Sequence edits in a minibinder against a regulator of ribonuclease activity B domain-containing protein

The target is a regulator of ribonuclease activity B domain-containing protein from Litoreibacter.

Target sequence: MILRLLNSIAARFRKPLKLGSPAANKLVLVEIAEQGDDGSEERHVRHFAYPLRGPDAAGKHDAVELFAEAGLDVSDAQYRGGVMGEHYAAVADTEFDQLTDSLRDEFARIGWEYDGWECAVLKR

Starting minibinder sequence: MVIIKLKEIDGEIPLQEVEVEDKNGKVEKFISLFQKKNFKERIKEHEKYIEEKYEFDKEPSFSFIFKKN

Predicted structure:
Amino acid sequence: MILRLLNSIAARFRKPLKLGSPAANKLVLVEIAEQGDDGSEERHVRHFAYPLRGPDAAGKHDAVELFAEAGLDVSDAQYRGGVMGEHYAAVADTEFDQLTDSLRDEFARIGWEYDGWECAVLKR
Amino acid sequence: MVIIKLKEIDGEIPLQEVEVEDKNGKVEKFISLFQKKNFKERIKEHEKYIEEKYEFDKEPSFSFIFKKN
């Protein structure tokens, strides 16, 4: 409890954790490891991105290209005119961290936000 | 029946566990990492994904459970 309170106060005075960074991804790795999944097997992964300033039909073409050029299967996200990219990958992988970090930067350049990812949890 | 359980891990980071239980009791889990400000949007992404990928005997039910580690 005290440790969580101190972390909460410190987080208020730090820069926000950036989704797509290796540090943010490590939080997922810690959680799935507690469930017996070391992240080394390929599993289904979905990535999400949304326009920052409301619907952006023109920018959506660029957003689709960003996911497609990264090798992801692209479809519409269900909200805000966003996009979803999916693939199978190991998530305990330096190349995975490089992918998510790159996507974060690239979406920001086109006025969109990379909103993280989700994956299936594989039990052994 | 489909149950979506959300677990806020580490209090300050919107790391969510999504658990889906089908009508046969088979459970699948997902871990989702997203910005807190997009919580409502990402919940809707899960709802639509579940509705598209699973068959139900009845309307699916969605519940939110906050657990501390």
């Amino acid at each position: 409890m005290i440790l969580r309170l101190l972390n909460s106060i410190a987080a208020r005075f730090r820069k926000p954790l950036k989704l797509g960074s290796p540090a943010a991804n490590k939080l997922v790795l810690v959680e799935i490891a507690e469930q017996g999944d070391d992240g080394s097997e390929e599993r289904h992964v979905r990535h999400f991105a949304y326009p920052l300033r409301g619907p952006d039909a023109a920018g959506k073409h660029d957003a689709v290209e960003l996911f497609a050029e990264a090798g992801l299967d692209v479809s519409d996200a269900q909200y805000r005119g966003g996009v979803m990219g999916e693939h199978y990958a190991a998530v305990a992988d330096t190349e995975f961290d490089q992918l998510t970090d790159s996507l974060r930067d690239e979406f920001a350049r086109i006025g969109w936000e990379y909103d993280g990812w989700e994956c299936a949890v594989l039990k052994r | 029946m489909v149950i979506i359980k959300l677990k806020e891990i580490d209090g300050e980071i919107p790391l969510q566990e999504v658990e889906v239980e089908d009508k046969n009791g088979k459970v699948e889990k997902f871990i989702s990492l997203f910005q807190k400000k997009n919580f409502k949007e990402r919940i809707k992404e899960h709802e639509k994904y579940i509705e598209e990928k699973y068959e139900f005997d009845k309307e699916p039910s969605f519940s939110f459970i906050f657990k501390k580690n």

All structures and binding outcomes described here are computed predictions, and none comes from an experiment.

The first mutant, binder F30->Y, is predicted to be tolerated, with no clear gain, and the parent sequence stays unchanged. On the binder's third strand, phenylalanine lies against target C119 and A120. Tyrosine keeps both contacts, reaches target E118 and hydrogen-bonds to target H44, so added contacts need not make a better design.

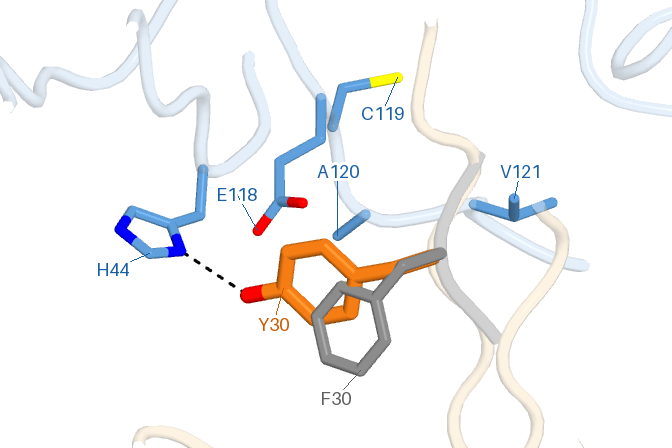
Binder F30->Y, with the old side chain in gray, the new one in orange and target H44, E118, C119, A120 and V121 in blue. The close-ups each come from a single predicted structure, whose polar contacts are dashed; the text counts only contacts that most of the models share.

The neighbouring edit I31->A is predicted to be advantageous and enters the parent sequence. Alanine gives up isoleucine's contacts with target V28, I32 and V121 but retains the backbone hydrogen bond to target C119. Binder F30 and S32 now meet target E118, while binder L33 loses its backbone bond to target W117. The smaller side chain may let the strand settle differently against the target.

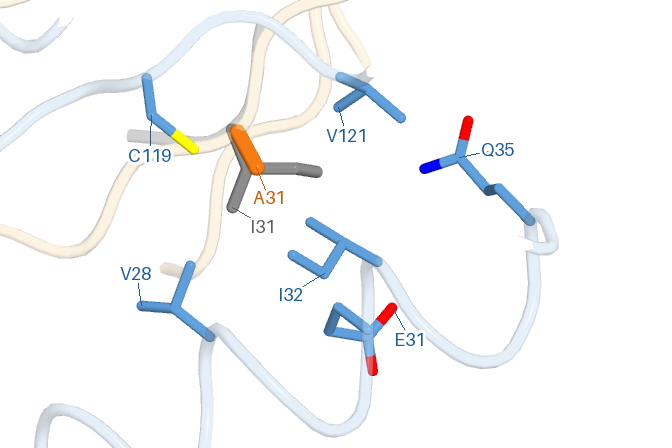
Binder I31->A among target V28, I32, C119 and V121.

On the second strand, L15->I is predicted to be damaging and is discarded. Leucine touches target V28 and E31, whereas isoleucine touches L27 and E31, and binder E17 also comes against target E31. Branching nearer the backbone may fit this target helix less well.

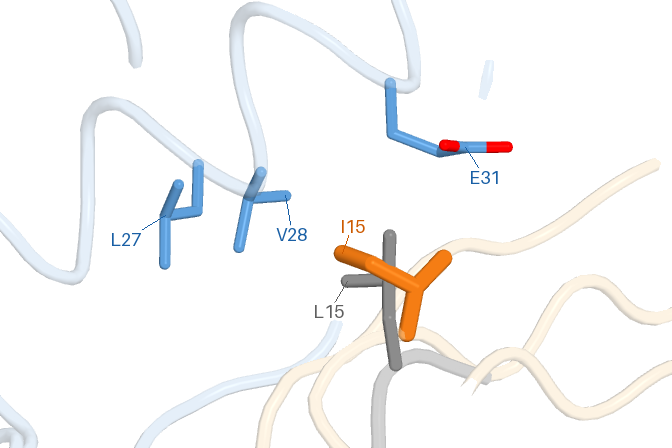
Binder L15->I beside target L27, V28 and E31.

A31->G is predicted to be damaging, so alanine stays. The parent's backbone bonds to target C119 here, but the mutant cannot be placed reliably on the target. Glycine is flexible and forms strands poorly, which could loosen this backbone pairing.

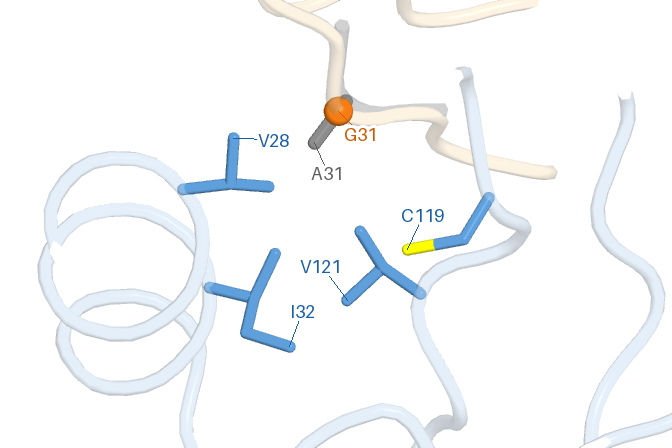
Binder A31->G near target V28, I32, C119 and V121.

The third-strand edit L33->F is predicted to be damaging and is not kept. Leucine sits among target L19, A24, L27 and V28. Phenylalanine restores the backbone bond to target W117 but loses L27, suggesting that a rigid ring suits this hydrophobic patch less well.

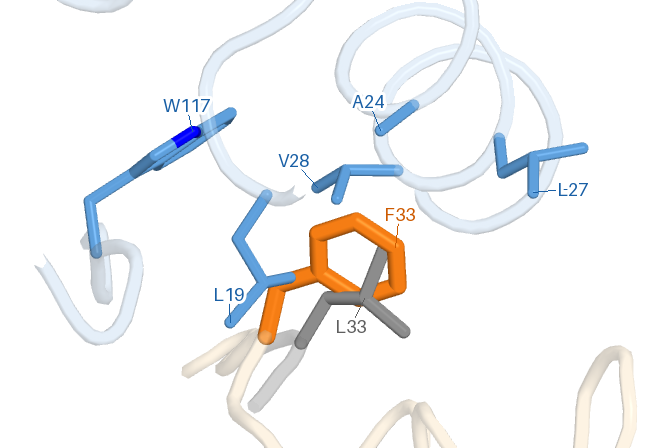
Binder L33->F with target L19, A24, L27, V28 and W117.

Together, I13->F, L15->F, R42->F and Y49->E are predicted to be severely damaging, and the mutant is dropped. It yields no reliable complex. In the parent sequence, R42 on the binder's first helix rests against target F48 and Y50 and engages target D115 through a salt bridge and a hydrogen bond to its backbone. A phenylalanine side chain can make neither polar interaction, a plausible cost that cannot be separated from the other three edits.

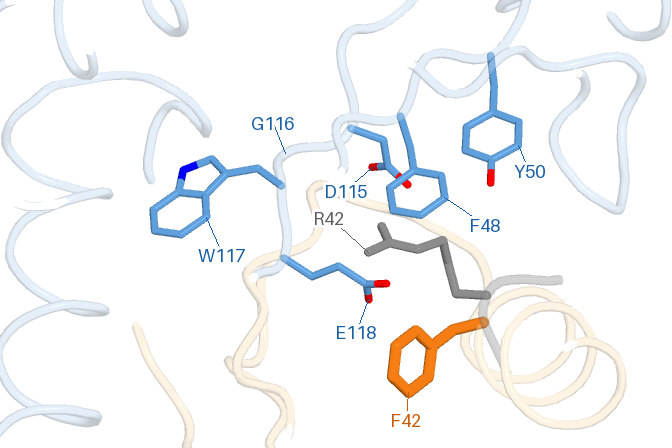
Binder R42->F near target F48, Y50 and D115.

For the loop edit K37->N, the prediction is that it is tolerated, and the parent sequence keeps lysine. The salt bridge to target E113 disappears, while binder K48 gains a hydrogen bond to target Q78. The bridge may contribute little, or the new bond may offset its loss.

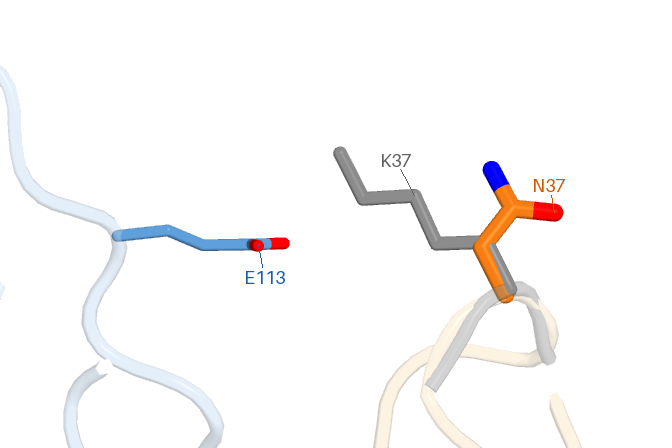
Binder K37->N beside target E113.

Alone, I13->F is predicted to be advantageous, and it is carried forward. Both side chains reach from the second strand to target L17 and L19, but the larger ring may cover these leucines better. Elsewhere, binder K67 gains a salt bridge to target E31, and binder K29 approaches the similarly charged target K123.

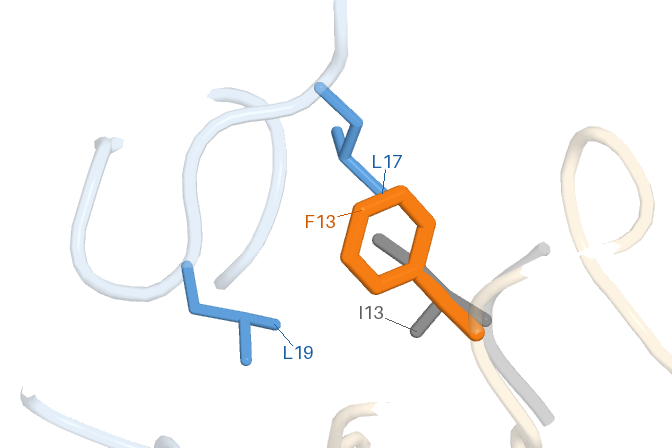
Binder I13->F against target L17 and L19.

Y49->F, on the first helix, is predicted to be neutral and leaves the parent sequence as it is. Either ring lies against target H44 and R46, so the hydroxyl appears dispensable. Binder K29 also moves away from target K123, with no evident benefit.

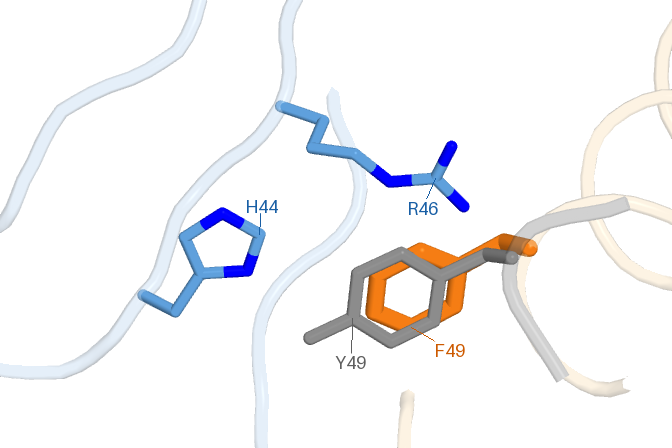
Binder Y49->F beside target H44 and R46.

The mutant combining A31->I, L33->E, F34->I and E45->D is predicted to be severely damaging and is rejected. With no dependable complex, any explanation rests on the parent's contacts. Binder E33 would bring a charge to the nonpolar target L19, A24, L27 and V28, and A31->I reverses an earlier gain. The shorter binder D45 might also miss the hydrogen bond to the backbone of target Q78. No single edit can be blamed.

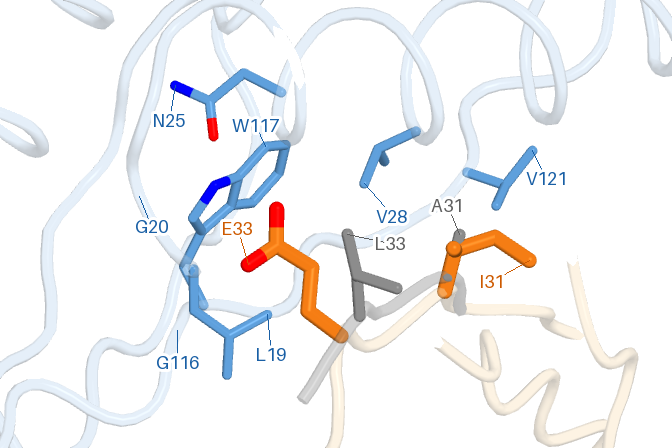
Binder L33->E and A31->I near target L19, V28, W117 and V121.

E17->T, F30->Y, Q35->F and Y49->F are jointly predicted to be advantageous, and all four join the parent sequence. Binder T17 rests against target E31, removing a pairing of negative charges at the cost of a hydrogen bond to target Q35. Binder F35 trades side-chain hydrogen bonds to target E113 and D115 for packing, while keeping its contact with target L19 and its backbone bond to D115. Since the edits at 30 and 49 are each neutral in earlier parents, those at 17 and 35 are the likelier contributors, though neither is tested alone.

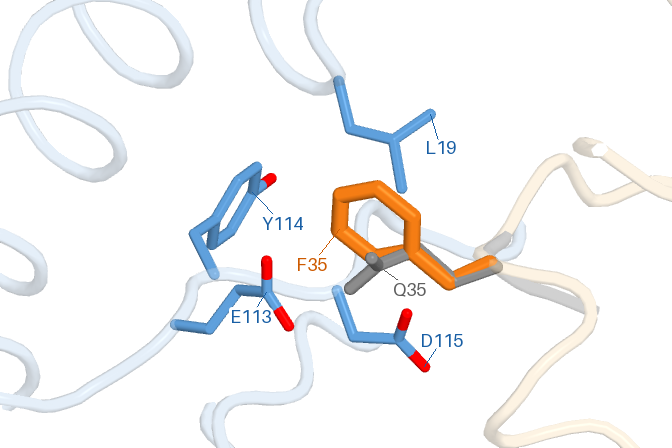
Binder Q35->F with target L19, E113, Y114 and D115.

The combination of F13->L, L33->Y and N38->T is predicted to be highly damaging and is set aside. Binder L13 no longer holds target L17 and L19, and binder Y33 shifts from target V28 toward L17. In the loop, binder T38 loses asparagine's hydrogen bonds to target R80 and D115 and its contact with target Y50. The hydrophobic losses, the polar losses or both could be responsible.

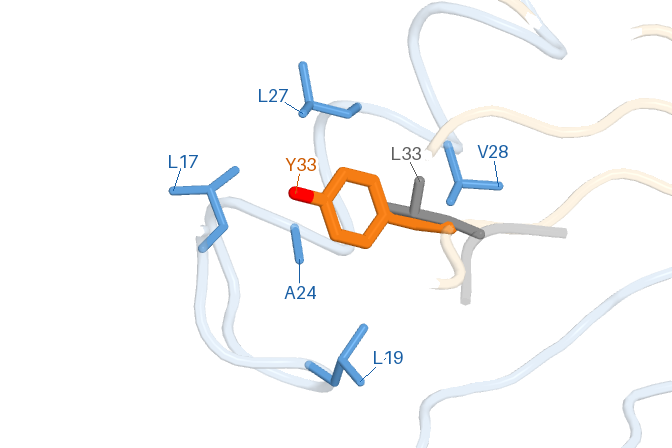
Binder L33->Y among target L17, L19, A24, L27 and V28.

By itself, L15->F is predicted to be damaging, and leucine is retained. The ring still meets target V28 and E31, but binder T17 and K67 lose their contacts with E31, and binder L33 loses target L27. The extra bulk seems to disturb the surrounding interface.

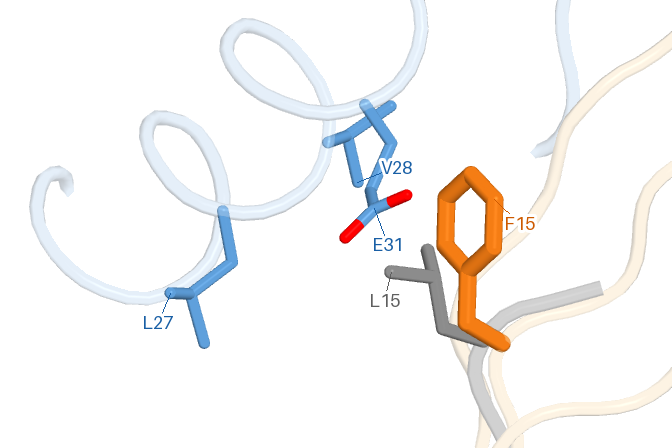
Binder L15->F beside target L27, V28 and E31.

Two helix edits, E41->D and F49->W, are predicted to be damaging as a pair and are not adopted. Aspartate keeps the salt bridge to target R80 and the contact with Y79 but no longer reaches target Y50. Tryptophan keeps target R46 but leaves H44. Either loss may matter, as may that of the salt bridge between binder K67 and target E31.

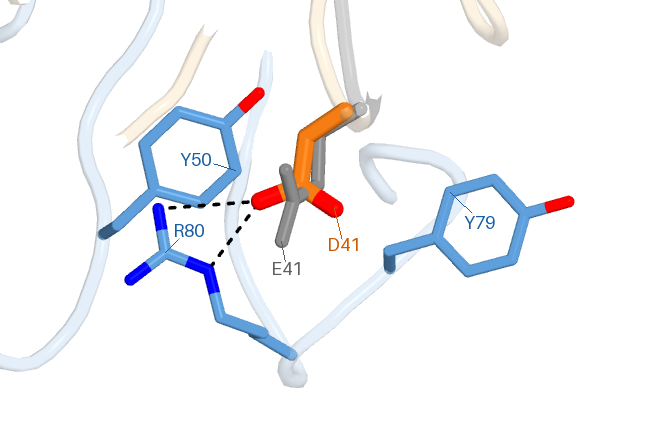
Binder E41->D near target Y50, Y79 and R80.

A mutant carrying D10->E, P14->Y and Q16->M is predicted to be advantageous and becomes the parent sequence. Direct contacts do not explain this, since binder position 10 only grazes target L17 and positions 14 and 16 have no lasting target contact before or after. Replacing proline might make the second strand more regular. Several contacts shift elsewhere, with binder K29 gaining a hydrogen bond to target Q35 and binder L33 losing target V28.

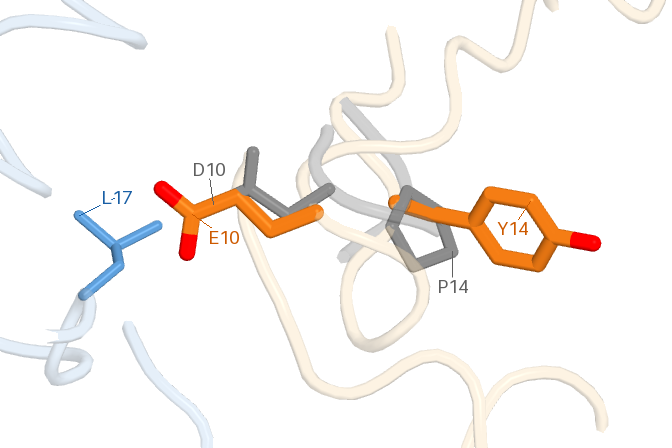
Binder D10->E and P14->Y with target L17.

K7->R with H46->T is predicted to be advantageous, and both edits are kept. On the first strand, arginine brushes target E31, where lysine has no persistent contact. On the helix, threonine gives up histidine's hydrogen bond to target E118 and only skims target R46 and E118. Binder Y30 gains target C119 and binder F34 loses target D115, but these changes offer no clear reason for the improvement.

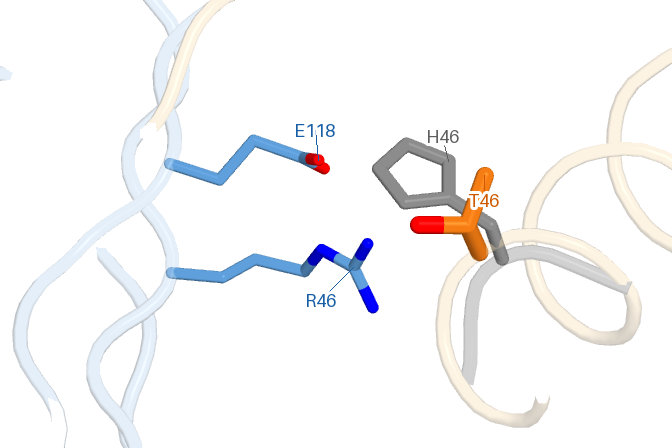
Binder H46->T beside target R46 and E118.

The pair N24->D and V27->I is predicted to be tolerated without benefit, so the parent sequence stands. These binder positions, in a loop and the third strand respectively, make no sustained contact with the target in either form.

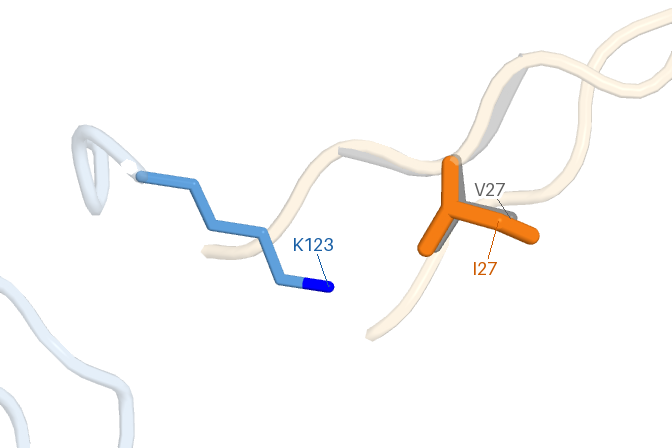
Binder V27->I, from the paired edits, with target K123.

V27->I alone is likewise predicted to be neutral and is not retained. Neither valine nor isoleucine engages the target, which probably explains why the extra carbon matters so little.

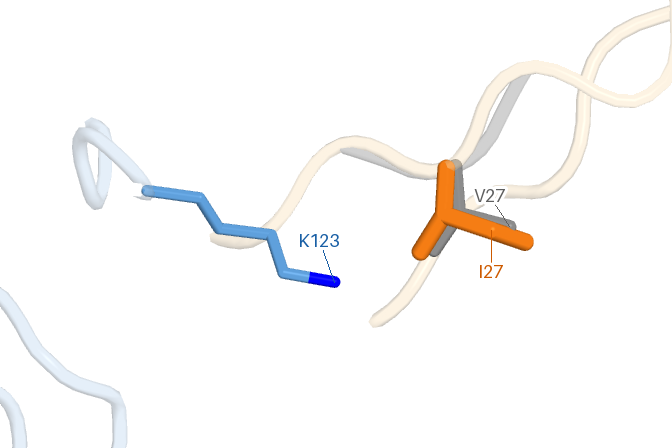
Binder V27->I, as a single edit, with target K123.

The best design overall is the parent sequence produced by K7->R and H46->T, which also carries D10->E, I13->F, P14->Y, Q16->M, E17->T, F30->Y, I31->A, Q35->F and Y49->F. It is predicted to be far better than the starting design, and its interface is modelled with confidence.

Final minibinder sequence: MVIIKLREIEGEFYLMTVEVEDKNGKVEKYASLFFKKNFKERIKETEKFIEEKYEFDKEPSFSFIFKKN

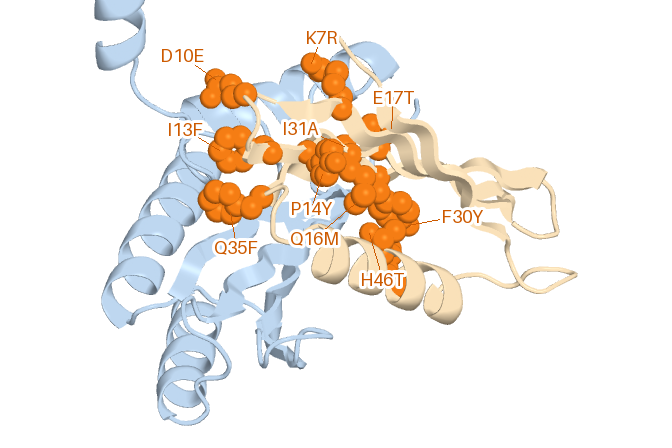
The final complex, with the target in pale blue, the binder in pale orange and side chains that differ from the start as orange spheres.

Against this target, the predictions favor a binder strand whose backbone pairs with target V121 and C119 through positions 29 and 31. Alanine is preferred at 31 over both isoleucine and glycine, while phenylalanine and tyrosine serve about equally at 30. The hydrophobic surface spanning target L17, L19, A24, L27 and V28 is best met by phenylalanine at binder 13 and leucines at 15 and 33. Bulk helps only selectively, as phenylalanine is disfavored at 15 and 33, as is isoleucine at 15. An uncharged binder T17 beside target E31, an aromatic F35 and the edits at 7, 10, 14, 16 and 46 are supported only in combination.

Along the binder's loop and helix, the favored designs keep N38 and R42 bonded to target D115, E41 paired with target R80, and E45 reaching the backbone of target Q78. They place phenylalanine or tyrosine at binder 49 against target H44 and R46, while the charge at binder 37 appears optional. Every mutant that replaces one of those four polar residues, or puts a charge at binder 33 or 49, is predicted to be damaging. Such edits seem best avoided, although each is tested only alongside others.